# Tuning an antibody against a cyclophilin-like domain

The target is a bacterial protein containing a cyclophilin-like domain, and the binder is an antibody Fv. All structures and effects on binding here are computed, not measured.

Target sequence: MIVTVNGHDLELELADNRSAQALVDLVGTEGLTLTMEDYGGFEKVGLLPQRLHADDEQITTGPGDVILYQGDKLAIYDGTNSWSFTRLGRITGVGEQELRQVLGPGDISATLRRSGTEG

Starting design: VH: EVQLLESGGGVVQPGGSLRLSCAASGFTFSKYNMNWVRQAPGRGLEWVSAIIAIGGDTYYADSVKGRFTISRDNSKNTLYLQMNSLRAEDTAVYYCAKLQRGGFNDGGPDGLHYWGQGTLVTVSS VL: DIVMTQSPLSLPVTPGEPASISCRSSQSLLAEYGINFLDWYLQKPGQSPQLLIYLASNRLSGVPDRFSGSGSGTDFTLKISRVEAEDVGVYYCMQNLQIPYTFGQGTRLEIK

Numbering is sequential along each chain, and antibody residues carry a VH or VL label. At the start, VH CDRs 1 and 2 cover target Y39, G40, Y69 and W83, while CDR-H3 reaches target F42, N81 and the region around R100. CDR-L1 lies across target T60 and T80, and CDR-L3 meets target Q58, S82 and W83.

## Round 1: VL E32L

VL E32, in CDR-L1, forms a salt bridge with target R87 and rests against target T60, hydrogen-bonding to its backbone. Checked in silico, leucine looks like a major downgrade.

The variant has no reliable pose to inspect. Leucine can make neither polar bond, which probably explains the loss.

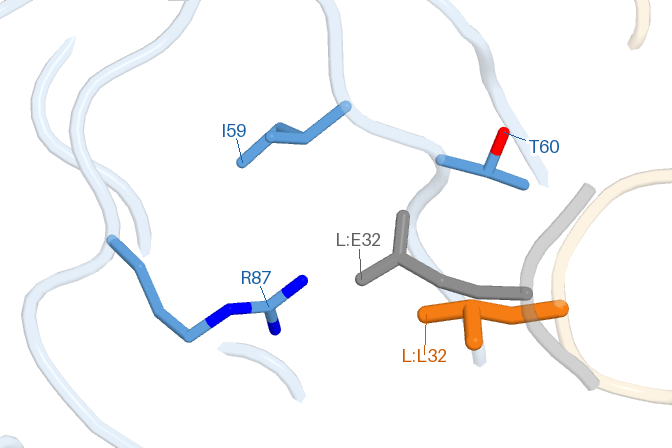
VL E32L near target T60 and R87, with the old side chain gray, the new one orange and target residues blue. Throughout, dashed lines are the polar contacts of just the one model drawn; the description keeps to bonds found in a majority of the models.

## Round 2: VL E32D

Aspartate shortens that same glutamate, the partner of target T60 and R87, by one carbon. My read of the prediction is probably no real difference in affinity, and E32 stays.

VL D32 keeps the salt bridge but lets go of T60. Together with the leucine result, this suggests that charge matters more here than reach.

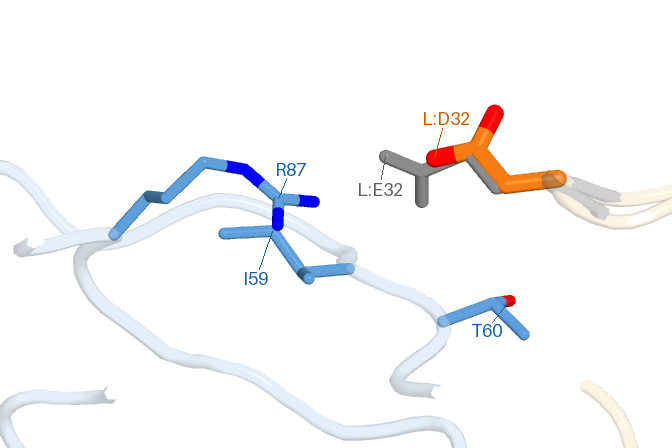
VL E32D beside target I59, T60 and R87.

## Round 3: VL and VH meet the target, now at VH F104G

VH F104, in CDR-H3, packs against target R100, G104 and P105. With glycine there, the antibody is predicted to bind better, and this becomes the best design so far.

VH G104 makes a backbone-to-backbone hydrogen bond with target D78. Similar bonds appear from VH G102 to target T80 and from VH N105 to target G41, and VH R101 now packs against target N81. Trading the ring for flexibility seems to let the loop settle against the target's main chain.

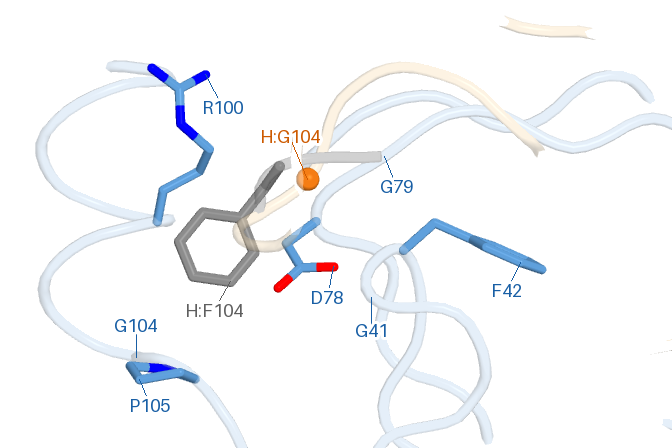
VH F104G with target G41, D78, R100, G104 and P105.

## Round 4: VL L97G

VL L97, in CDR-L3, hydrogen-bonds through its backbone to target Q58 and S82. The glycine swap is classed as neutral for predicted affinity and is not kept.

Both bonds survive, as they need no side chain. Packing lost elsewhere, at target G41 and T60, appears to cost little.

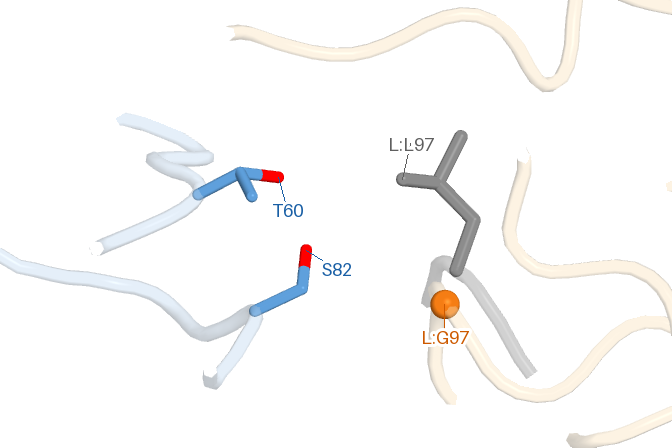
VL L97G next to target T60 and S82.

## Round 5: VH R101T

VH R101, in CDR-H3, lies against target F42 and N81 and hydrogen-bonds to the latter. Threonine versus the best design so far: a large predicted advantage to keeping arginine.

VH T101 finds no lasting contact, and a bond gained between VH K31 and target D38 does not compensate. Threonine is presumably too short to span this surface.

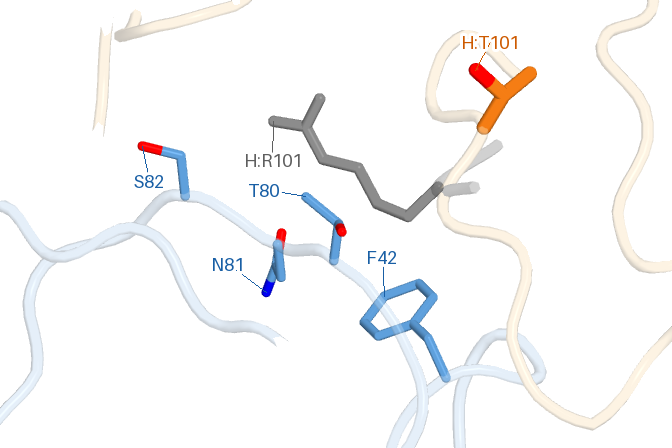
VH R101T facing target F42, T80, N81 and S82.

## Round 6: VH I52M

VH I52, in CDR-H2, leans on target W83. The methionine variant is predicted to bind about as well, so isoleucine stays.

VH M52 touches the same tryptophan, which apparently accepts either a branched or a straight hydrophobic neighbor.

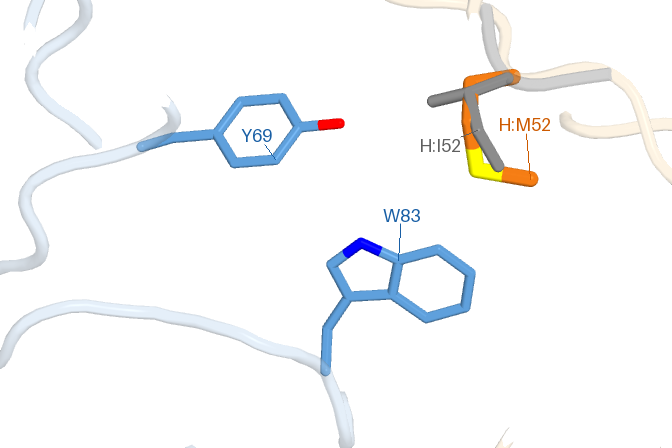
VH I52M alongside target Y69 and W83.

## Round 7: VL Y33A

VL Y33, in CDR-L1, covers target T60, T61, G62 and R90, with hydrogen bonds to D65 and R90. Modelled with alanine, the binder looks much weaker.

VL A33 has no consistent hold on the target. Its neighbor VL E32 loses the bond to T60, and some CDR-H3 packing goes too. The tyrosine probably anchors the loop, though this swap cannot separate the ring's contribution from the hydroxyl's.

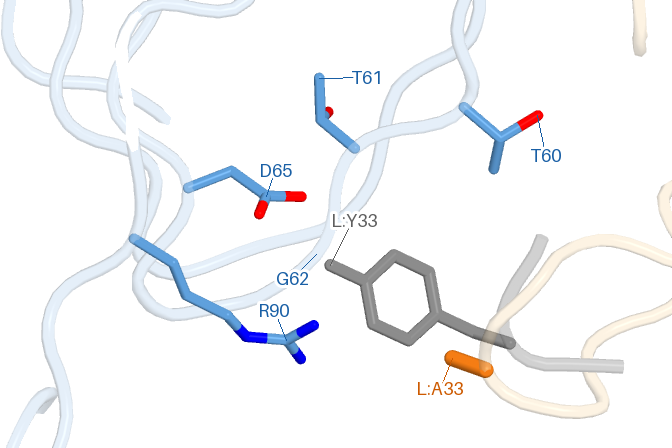
VL Y33A by target T60, T61, G62, D65 and R90.

## Round 8: VH D106S

VH D106, in CDR-H3, touches target G41 and shares a backbone hydrogen bond with it. Serine probably makes no real difference to computed affinity, and it is not carried forward.

VH S106 keeps the packing without the bond. Neither that bond nor the negative charge seems essential.

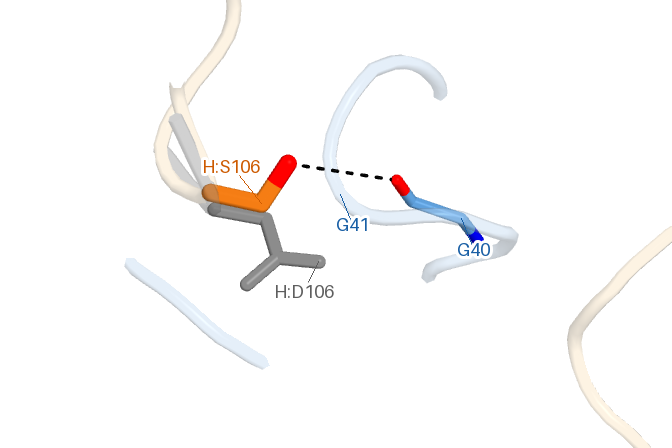
VH D106S near target G40 and G41.

## Round 9: VL Y101G

VL Y101, in CDR-L3, only grazes target W83. With glycine, the prediction is a poorer binder than the best design so far.

VL G101 makes no dependable contact. VL E32 gains a bond to target T60, but VL Y33 and VH R101 both lose packing. So faint a direct contact hardly explains the drop; the ring may brace the surrounding loops.

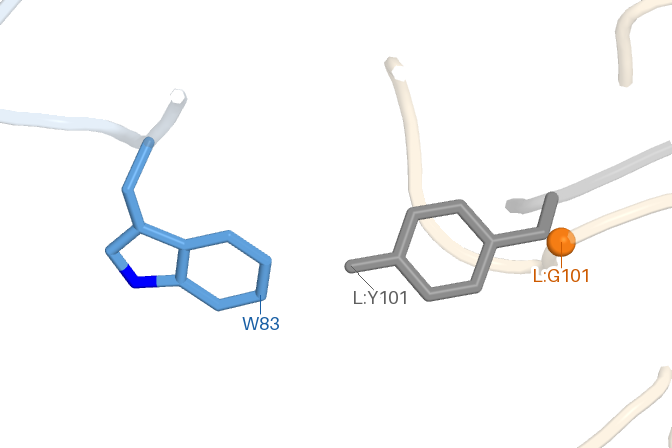
VL Y101G and target W83.

## Round 10: VL F37Y

VL F37, in CDR-L1, sits against target T60, T80 and S82. Adding a hydroxyl to make tyrosine comes out as strongly affinity-reducing in the prediction.

No trustworthy pose emerges, so the cause is uncertain. The hydroxyl may point into a spot where it neither fits nor finds a partner.

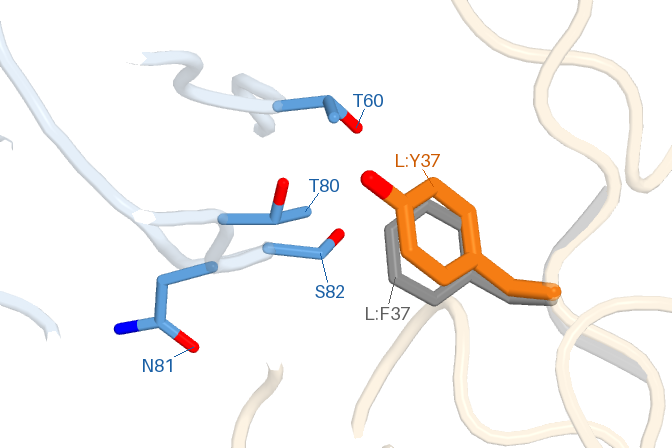
VL F37Y, laid onto the earlier design's pose, with target T60, T80, N81 and S82.

## Round 11: VH I54T

VH I54, in CDR-H2, nestles among target Y39, V45, Y69 and K73. Against threonine, the predicted advantage goes to the best design so far.

VH T54 holds on to Y39 alone. VH D57 picks up a bond to target Y69, but VH I52 comes off target W83. A polar hydroxyl probably suits this largely hydrophobic patch poorly.

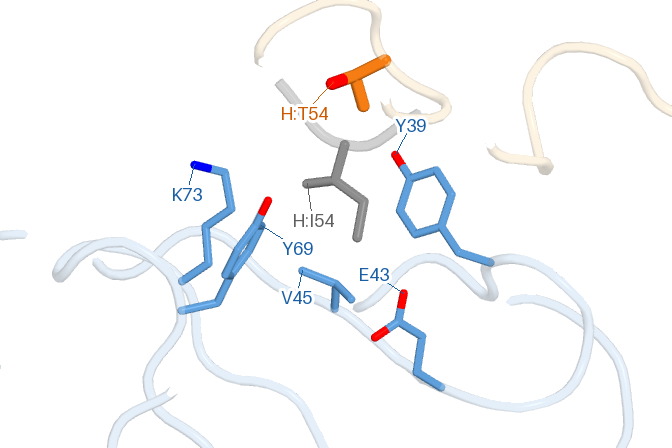
VH I54T among target Y39, V45, Y69 and K73.

## Round 12: VH I54V

Valine trims one carbon from the same isoleucine, set against target Y39, V45, Y69 and K73. This variant is expected to bind better and becomes the best design so far.

VH V54 keeps all those partners. It is about threonine's size, which points to polarity as the trouble in the previous round. The contacts don't explain why it beats isoleucine, since none is gained and a little packing is lost elsewhere.

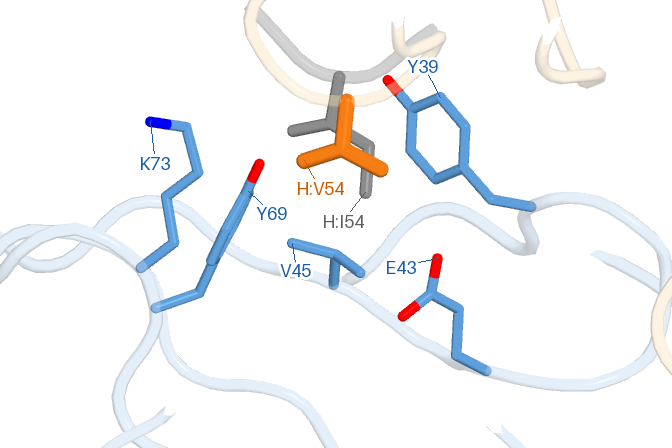
VH I54V among target Y39, V45, Y69 and K73.

## Round 13: VL F37W

Tryptophan replaces the phenylalanine that rests on target T60, T80 and S82. In silico it looks like an upgrade, and it is carried forward.

VL W37 retains that packing, extends it to target N81 and hydrogen-bonds to T60. Bulk alone is therefore unlikely to be tyrosine's problem. The indole probably places its polar group where the target can use it.

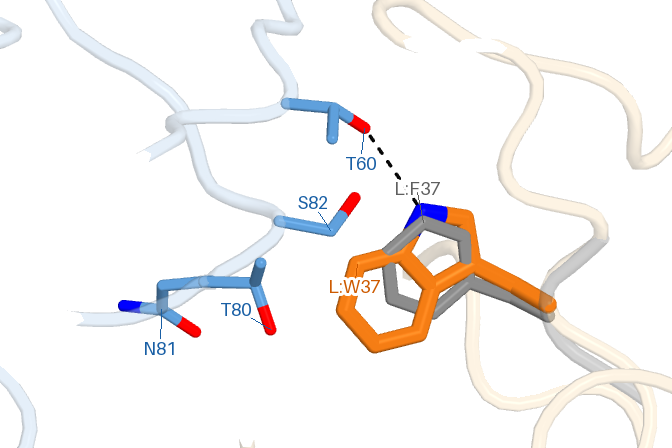
VL F37W against target T60, T80, N81 and S82.

## Round 14: VL I35V

VL I35, in CDR-L1, touches target T80. My read of the valine prediction is probably a large loss in affinity, so isoleucine stays.

VL V35 contacts T60 instead. Despite gains at target D38 and F42, CDR-H3 loses hydrogen bonds to target G41, D78 and R100. The extra carbon may help hold the Fv in the position those bonds require.

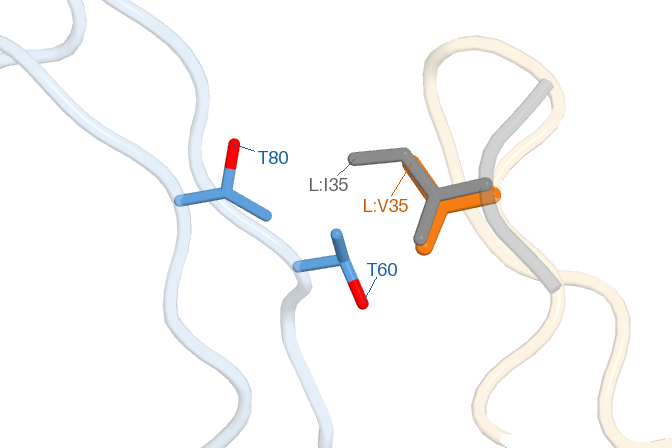
VL I35V with target T60 and T80.

## What this target wants

The best design overall is VH F104G + VH I54V + VL F37W. It has a confidently modelled interface and is predicted to bind far better than the start.

Final design: VH: EVQLLESGGGVVQPGGSLRLSCAASGFTFSKYNMNWVRQAPGRGLEWVSAIIAVGGDTYYADSVKGRFTISRDNSKNTLYLQMNSLRAEDTAVYYCAKLQRGGGNDGGPDGLHYWGQGTLVTVSS VL: DIVMTQSPLSLPVTPGEPASISCRSSQSLLAEYGINWLDWYLQKPGQSPQLLIYLASNRLSGVPDRFSGSGSGTDFTLKISRVEAEDVGVYYCMQNLQIPYTFGQGTRLEIK

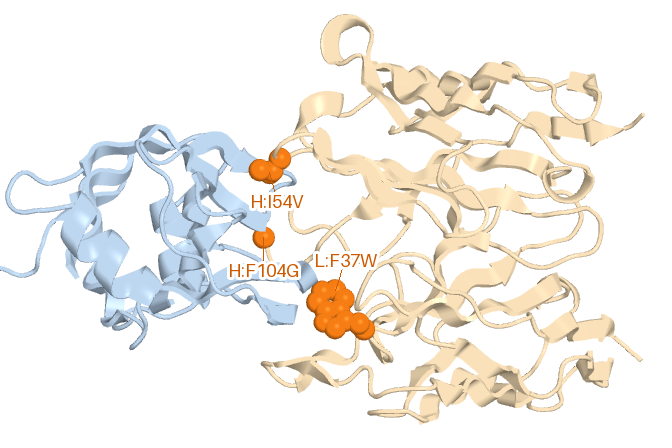
The final complex, with the target pale blue, the binder pale orange and changed side chains as orange spheres.

The predictions lean heavily on CDR-L1. They favor an acid at VL 32 for target R87, tyrosine at VL 33 for the T60 to D65 stretch, isoleucine at VL 35 against T80, and tryptophan at VL 37 across T60 and T80 to S82.

On VH, they favor a compact nonpolar residue at 54, arginine's long reach at 101, and glycine at 104, which seems to help CDR-H3 bond to the target's backbone. VH 52, VH 106 and VL 97 each tolerate the one alternative tried.

The swaps they disfavor are leucine at VL 32, tyrosine at VL 37, threonine at VH 54, and shortening VL Y33, VL I35 or VH R101. They also favor keeping VL Y101, however slight its contact with the target appears.